The target is a response regulator from Deinococcus.

Target sequence: MLMRMAEALYWSPSQTRALRWGAYLHDIGKIAIPDVVLLKPGALDAGEWAVMRSHVSEGLHFVAALGFLPATALEVVRDHHERWNGQGYPAGKVGCEISLAGRLFALCDVYDALTSKRPYKAAWTAEAALCEIAGQAGRHFDPVLTGVFVELLACETGRLD

Starting binder: MISFRDLVSYQLIFFRIALIALREIRAFGEANHLFRDGERRSLDRLIRKVEEQIERLERIEAQ

Computed backbone of the complex, before any changes:
Amino acid sequence: MLMRMAEALYWSPSQTRALRWGAYLHDIGKIAIPDVVLLKPGALDAGEWAVMRSHVSEGLHFVAALGFLPATALEVVRDHHERWNGQGYPAGKVGCEISLAGRLFALCDVYDALTSKRPYKAAWTAEAALCEIAGQAGRHFDPVLTGVFVELLACETGRLD
Amino acid sequence: MISFRDLVSYQLIFFRIALIALREIRAFGEANHLFRDGERRSLDRLIRKVEEQIERLERIEAQ
């Protein structure tokens, strides 16, 4: 899904590769999270959440150490928990303060999470996931990019060869 | 209530995907002569840490 969003926005092959690298590495900072937190099956308390949220800064530390990585890859790692309405972390960025790469990734990441079988939920239908994502336009997600995302997925079932 | 095994399997998926990207980045940096000042060594250490994490989680999953 992420690659199709990049194509719709006319991203170059090199920008698209950087976006994919950022997407695959977005949670790399979890390597620094202790197993007692990472593998806790129950709810995390406030202190444990602070440890878990540090995966953003830890991940950025690892990725930024490679000077040749394009900014797009770093932007995904840095921004993937920011929310359009400013209620995200680590910086609490609002609107377009969040990188375009981070805003694109957030849609695709949540769609994948909703439509995949996860430890705490069954997989949703694509239609149910799109309804939820559209309902978060202007809150969790960039409202313009949400519109593009919904249109792309609606065309999937109607695609003519 | 989430099962412990399902949580371990979930974390494994992420680390395996991360390893794919790290190996691609290593190959790209080598092929294009982009590494500077110990960056290759730092990337190799990170790849080893991820490999060890995957092996550890696989052992836990098998229990």

Nothing here was tested in a lab: every structure and every effect on binding is a model's prediction.

What impact does Ile20Val + Glu39Arg have on the starting binder? Predicted binding strength is about the same, so the start remains the running best. On the binder's first helix, the smaller Val20 still reaches the target's Tyr24. On the second, Arg39 trades a hydrogen bond to the target's Gly67 backbone for one to Ala65. Backbone can partner either charge, which may explain the tolerance.

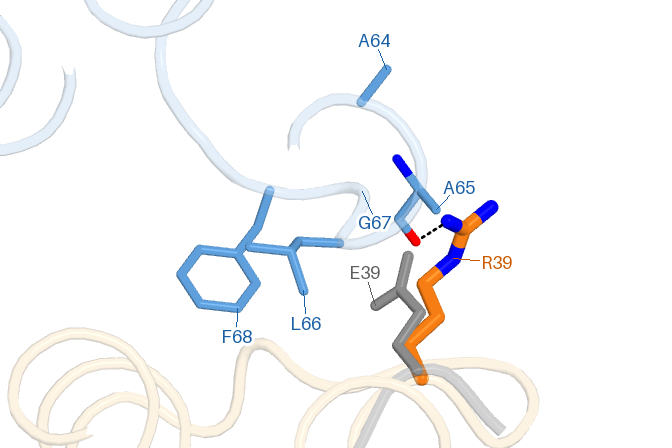
Glu39Arg near the target's Ala65, Leu66 and Gly67, with the old side chain gray, the new one orange and target residues blue. Here and below, any dashes link polar atoms that lie close in one sampled model; the text counts only contacts that most of the models share.

Does Gln53Lys + Arg56Lys strengthen the binder's hold? No, predicted binding stays roughly where it was, and neither change is kept. Lys56 preserves arginine's salt bridge to the target's Asp35, and Lys53 adds its own while still touching Ile31. Extra positive charge here brings no evident benefit.

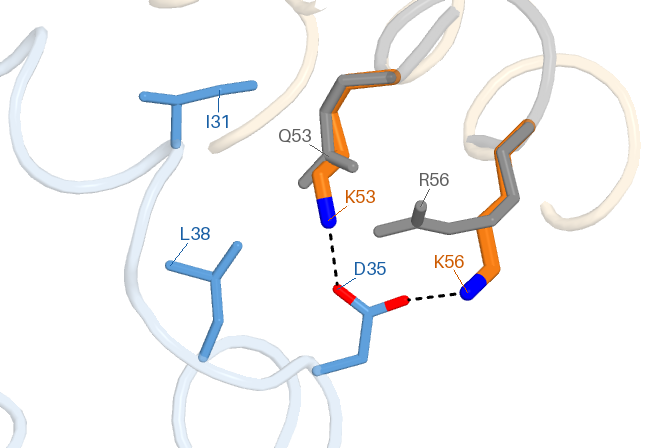
Gln53Lys + Arg56Lys beside the target's Ile31 and Asp35.

Could Leu7Gln + Glu24Asp + Leu57Ile give the target a stronger partner than the running best? No, the model predicts an equivalent one, so it is set aside. Gln7 gains a hydrogen bond to the target's Leu38 backbone, while Ile57 slips off Leu39. The shorter Asp24 loses the salt bridge to the target's Arg20 but still bonds to its Trp21. Gains and losses may cancel.

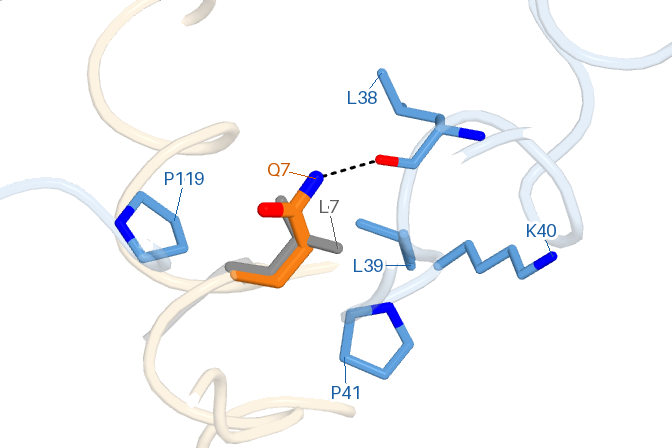
Leu7Gln among the target's Leu38, Leu39, Lys40 and Pro41.

What does Leu22Met + Leu46Ile do to affinity? It leaves predicted affinity essentially unchanged, and both leucines stay. Met22 shifts from the target's Leu25 to Ile28 and Phe62, and Ile46 keeps the contact with Phe62. This greasy patch seems to accept similarly sized hydrophobic replacements.

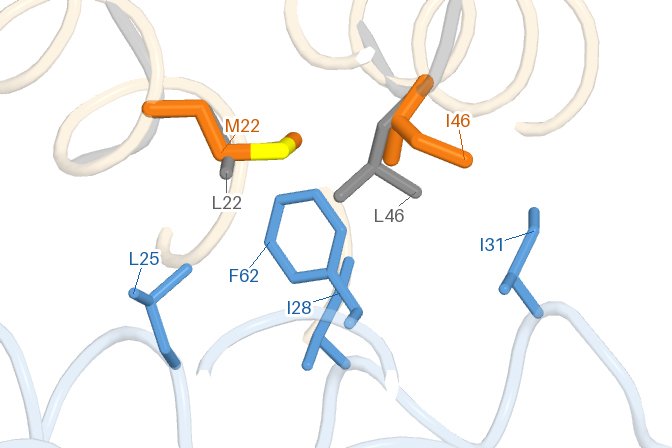
Leu22Met + Leu46Ile facing the target's Leu25, Ile28 and Phe62.

How does Asp6Thr + Phe15Met + Arg56Lys affect binding strength? The prediction hardly moves, and the running best stands. Thr6 and Lys56 keep their partners, the target's Pro119 and Asp35. Met15 gives up the ring's contacts with the target's Lys30, Ile31 and Leu38, and the binder's Tyr10 and Gln11 lose hydrogen bonds. The contacts do not explain why this costs so little.

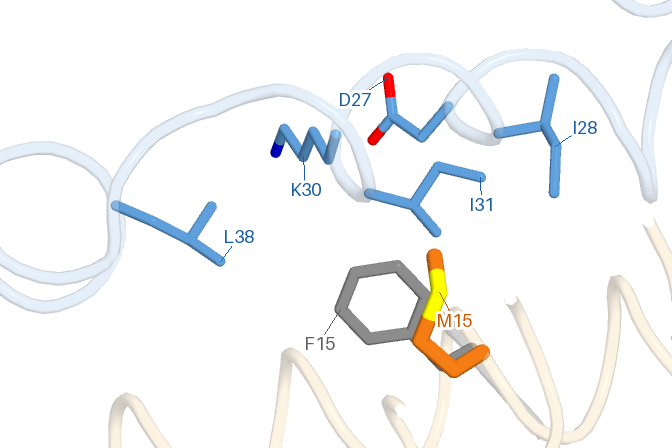
Phe15Met near the target's Asp27, Lys30, Ile31 and Leu38.

Does Ala21Trp + Lys49Ile tighten the grip? No, predicted binding gets much weaker, and the pair is dropped. Ile49 touches the target's Ile31 just as lysine did. The binder's Ala21 sat against the target's Tyr24 and Leu25; tryptophan leaves Leu25 for Arg20 and Trp21, and contacts elsewhere along the first helix vanish. The large ring probably crowds a close fit, though it is not tested alone.

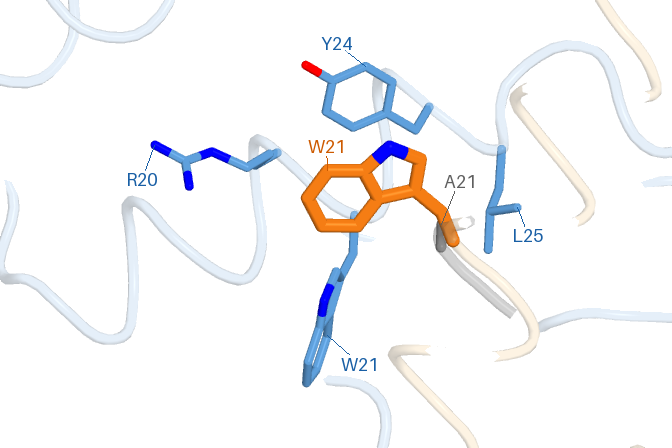
Ala21Trp beside the target's Arg20, Trp21, Tyr24 and Leu25.

Would Phe4Ile + Ile17Val make a stronger partner? No, a comparable one in the model, so nothing carries forward. Ile4 only grazes the target's Leu39, where phenylalanine rested, and Val17 still meets Tyr24. Both positions appear to tolerate a smaller hydrophobic side chain.

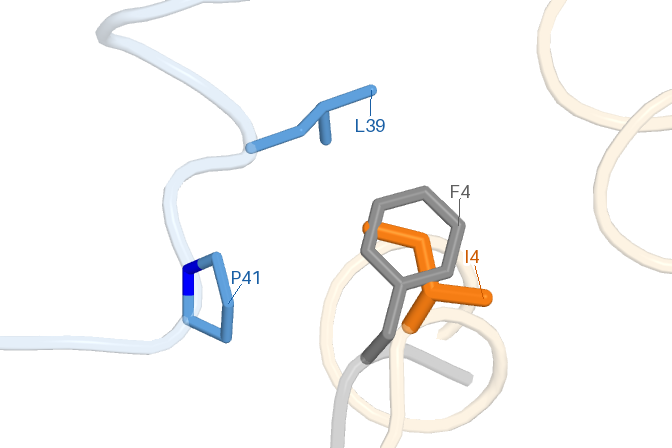
Phe4Ile near the target's Leu39 and Pro41.

Where does Gln11Arg + Ile17Tyr + Arg56Phe take affinity? Predicted affinity stays level, and the changes are left behind. Arg11 replaces a hydrogen bond to the target's Lys30 with one to the Leu38 backbone, while putting its positive charge close to that lysine. Tyr17 stays against the target's Tyr24. Phe56 cannot form the salt bridge to Asp35, which hints that the bridge is dispensable.

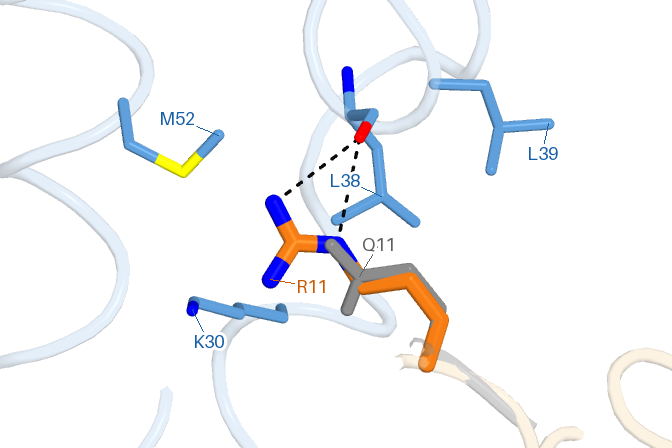
Gln11Arg beside the target's Lys30, Leu38 and Leu39.

What is the impact of Gly29Ala + Arg56Asp? Computed binding strength is largely unaffected, so the start is retained. Alanine's methyl group reaches the target's Phe68, which glycine scarcely met. Asp56 loses steady contact with the target, again suggesting that the bridge to Asp35 matters little, unless the alanine compensates.

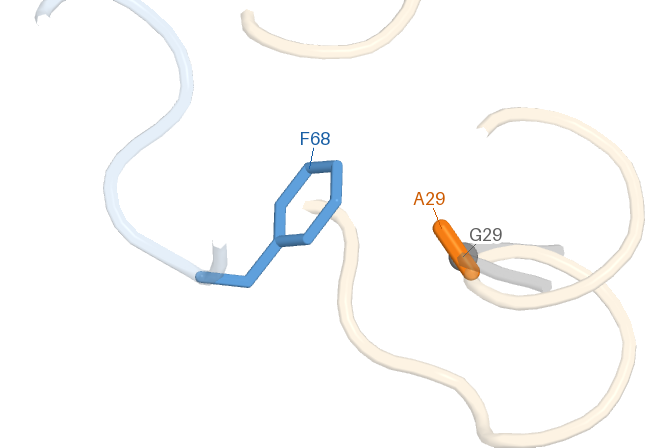
Gly29Ala next to the target's Phe68.

Does Tyr10Ile + Gln11Asn + Phe14Glu strengthen the hold? Yes, it strengthens predicted binding, and this becomes the running best. Ile10 leaves the target's Arg118 and Pro119 for Tyr120. Asn11 keeps touching the target's Leu38 but drops the hydrogen bond to Lys30. Glu14 forms a salt bridge with that lysine, despite the like charge of nearby Asp27. A polar residue may suit this charged spot better than a phenyl ring, but no single change can claim the gain.

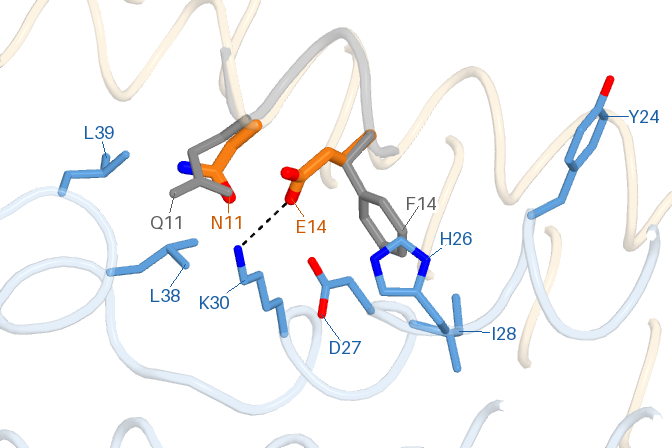
Phe14Glu + Gln11Asn near the target's Asp27, Lys30 and Leu38.

Could Phe15Asn + Leu22Lys offer the target a stronger partner? No, a far weaker one by prediction, and it is discarded. The binder's Phe15 lay against the target's Lys30 and Ile31, and its Leu22 against Leu25. The model cannot place the new binder reliably, so its contacts are unknown. Methionine was tolerated at both positions, suggesting that polar groups are the trouble at one or both.

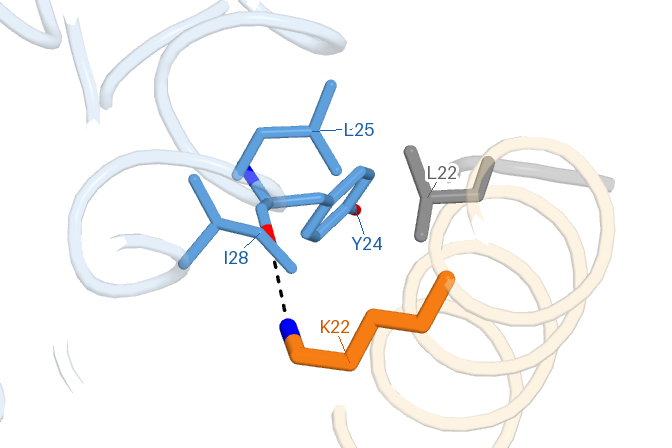
Leu22Lys with the target's Tyr24, Leu25 and Ile28.

What does Met1Gly + Gln53Ser do to affinity? It raises predicted affinity, giving a new running best. Gly1, at the binder's tip, merely brushes the target's Tyr120, and Ser53 largely withdraws from Ile31. Yet the binder's Leu22, Leu46 and Val50 all now meet the target's Ile28, although Glu14's salt bridge and Lys49's contact lapse. Less bulk may let the helices settle against this hydrophobic patch.

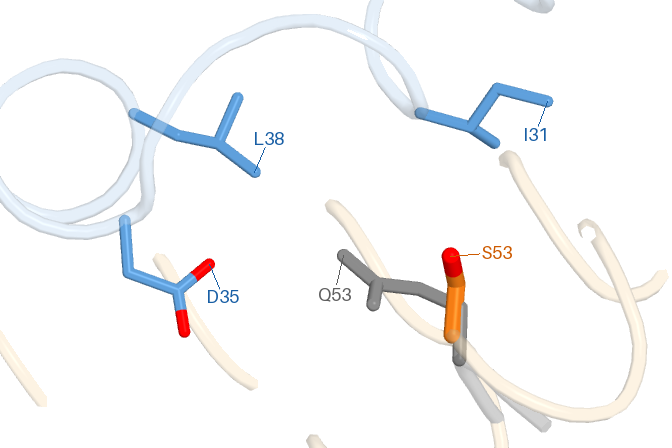
Gln53Ser near the target's Ile31, Asp35 and Leu38.

How does binding strength respond to Ala18Ser + Leu43Tyr? It is predicted to stay about the same, and neither change is adopted. Ser18 touches the target's Ile28 as alanine did. Tyr43 keeps the target's Leu66, adds Phe68 and hydrogen bonds to the Gly67 backbone. The binder's Glu39 loses its own bond to that backbone, so the tyrosine may simply take over an existing job.

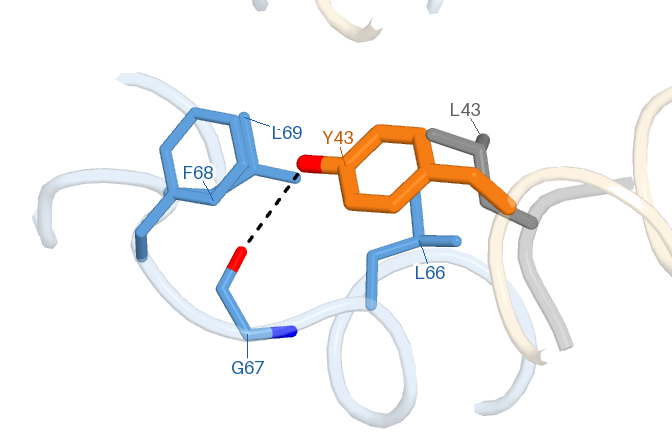
Leu43Tyr along the target's Leu66, Gly67 and Phe68.

Does Ile2Pro + Ser42Tyr improve the grip? Yes, predicted binding strengthens, and both changes join the running best. Ile2 only skimmed the target's Pro41 and Gly42, whereas Pro2 rests against Tyr120. Ser42 had no lasting partner, but Tyr42 reaches the target's Ala65 and hydrogen bonds to the Phe62 backbone. Both extend the interface at its edges, and either could account for the gain.

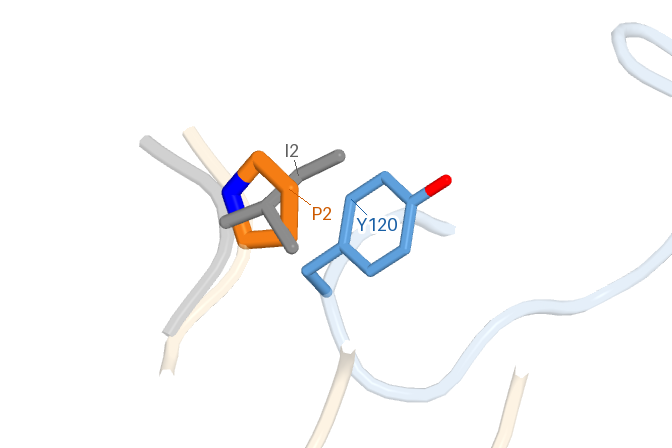
Ile2Pro beside the target's Tyr120.

Would Asn11Glu + Leu46Glu yield a stronger partner? No, the model expects a weaker one, and the running best holds. Glu11 gains a salt bridge to the target's Lys30. Glu46, however, brings charge against the target's Phe62 and lets go of Ile28, as do the binder's Ala18 and Leu22, while Tyr42 loses its hydrogen bond. Disturbing the hydrophobic patch likely outweighs the new bridge.

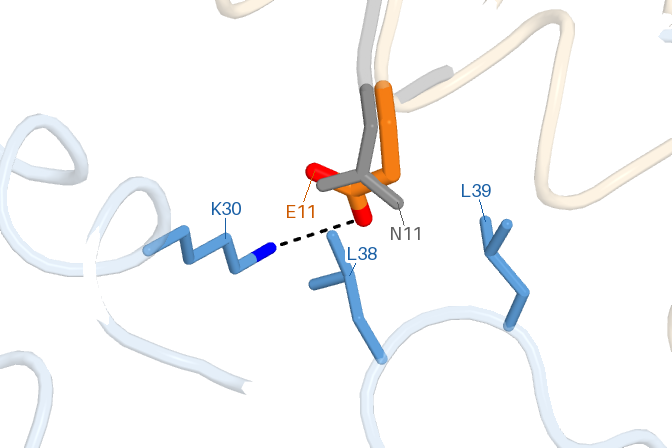
Asn11Glu near the target's Lys30, Leu38 and Leu39.

What happens to affinity with Glu39Gln + Arg56His + Ile60Leu? Predicted affinity barely shifts, so these are passed over. Gln39 moves its hydrogen bond from the target's Gly67 backbone to that of Leu66. His56 holds the target's Asp35 by a hydrogen bond instead of a salt bridge, and Leu60 is as peripheral as isoleucine was. Similar contacts plausibly give a similar result.

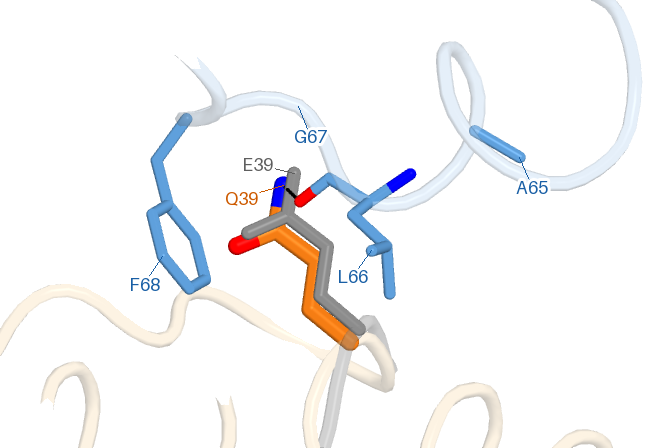
Glu39Gln by the target's Leu66 and Gly67.

What impact does Glu24Met + Phe28Met + Leu46Ile have? Predicted binding strength falls sharply, and the set is rejected. Met24 loses both the salt bridge to the target's Arg20 and the hydrogen bond to its Trp21. Met28 abandons the target's Arg17 and Trp21 for Phe68, and Ile46 loses Ile28. Isoleucine was tolerated here in an earlier design, so suspicion falls mainly on the lost hold around the target's Trp21.

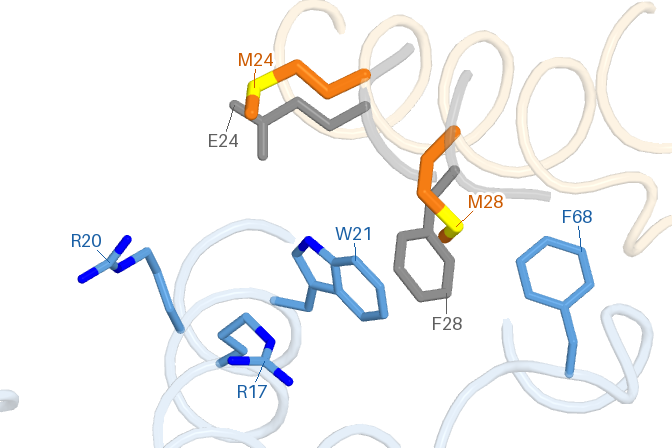
Phe28Met + Glu24Met with the target's Arg17, Arg20, Trp21 and Phe68.

Does Val8Phe + Ile10Tyr + Leu46Val strengthen the hold? No, predicted binding gets far weaker, and none is kept. Tyr10 regains its original hydrogen bond to the target's Arg118 but leaves Tyr120. Phe8 still meets the target's Leu39, while the binder's Phe4 loses it. The short Val46 hardly reaches the target's Ile28 and Phe62. A gap there, or crowding from the new rings, could be responsible.

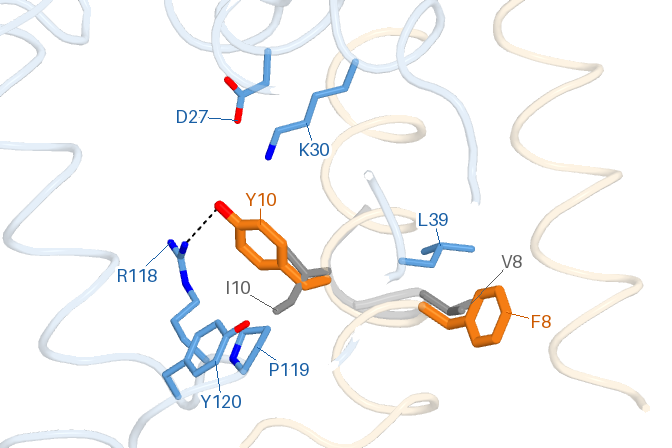
Ile10Tyr + Val8Phe near the target's Leu39, Arg118, Pro119 and Tyr120.

Could Phe4Tyr + Glu14Ala give the target a stronger partner? No, an equivalent one is predicted, so the running best is unchanged. Tyr4 keeps the contact with the target's Leu39. By now the binder's Glu14 is again bridging to the target's Lys30, and alanine removes both that attraction and the repulsion from Asp27. The two may offset each other, so the earlier gain need not have come from the bridge.

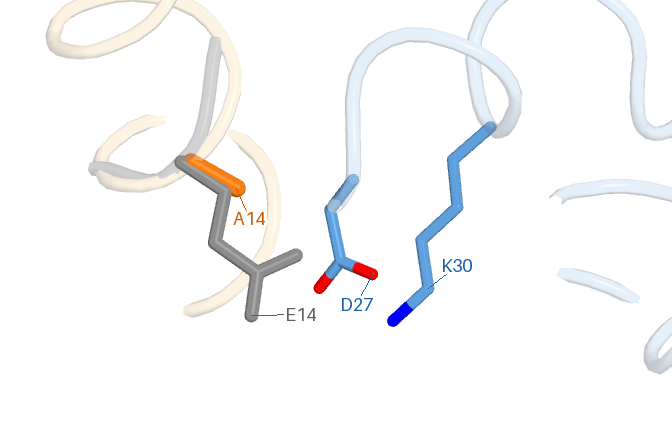
Glu14Ala beside the target's Asp27 and Lys30.

The best design overall carries Met1Gly + Ile2Pro + Tyr10Ile + Gln11Asn + Phe14Glu + Ser42Tyr + Gln53Ser. It is predicted to bind far better than the start, with a confidently modelled interface.

Final binder: GPSFRDLVSINLIEFRIALIALREIRAFGEANHLFRDGERRYLDRLIRKVEESIERLERIEAQ

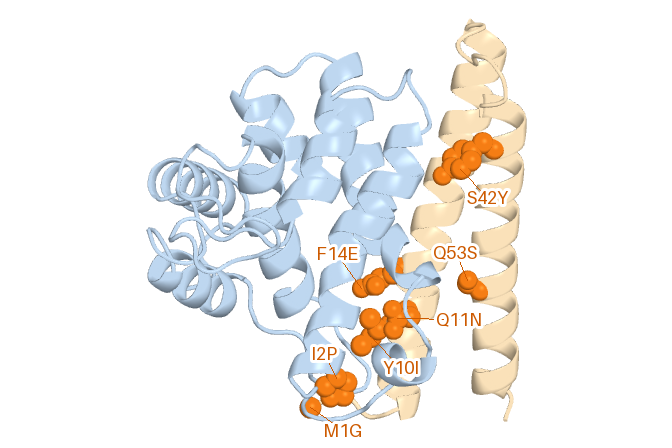
The final complex, with the target pale blue, the binder pale orange and side chains that differ from the start as orange spheres.

The predictions favor a binder that covers the target's Tyr24, Leu25, Ile28, Ile31 and Phe62 with well-fitted hydrophobic side chains. That means Phe15, Leu22 and Leu46, with small residues at binder positions 18 and 21. Around the target's Trp21, they favor keeping the binder's Ile25, its aromatic Phe28 and a hydrogen-bonding acid at 24. At the edges, they favor Pro2 and Ile10 against the target's Tyr120 and Tyr42 reaching the Phe62 backbone, along with small residues at binder positions 1 and 53.

Binder positions 17, 39 and 56 accept varied side chains, and extra salt bridges to the target's Lys30 or Asp35 bring no clear predicted reward. The features to avoid, each inferred from changes made in combination, are bulk at binder position 21, polar or charged groups at 15, 22 and 46, loss of the Glu24 and Phe28 pair, and rings at 8 and 10 together with a shortened residue 46.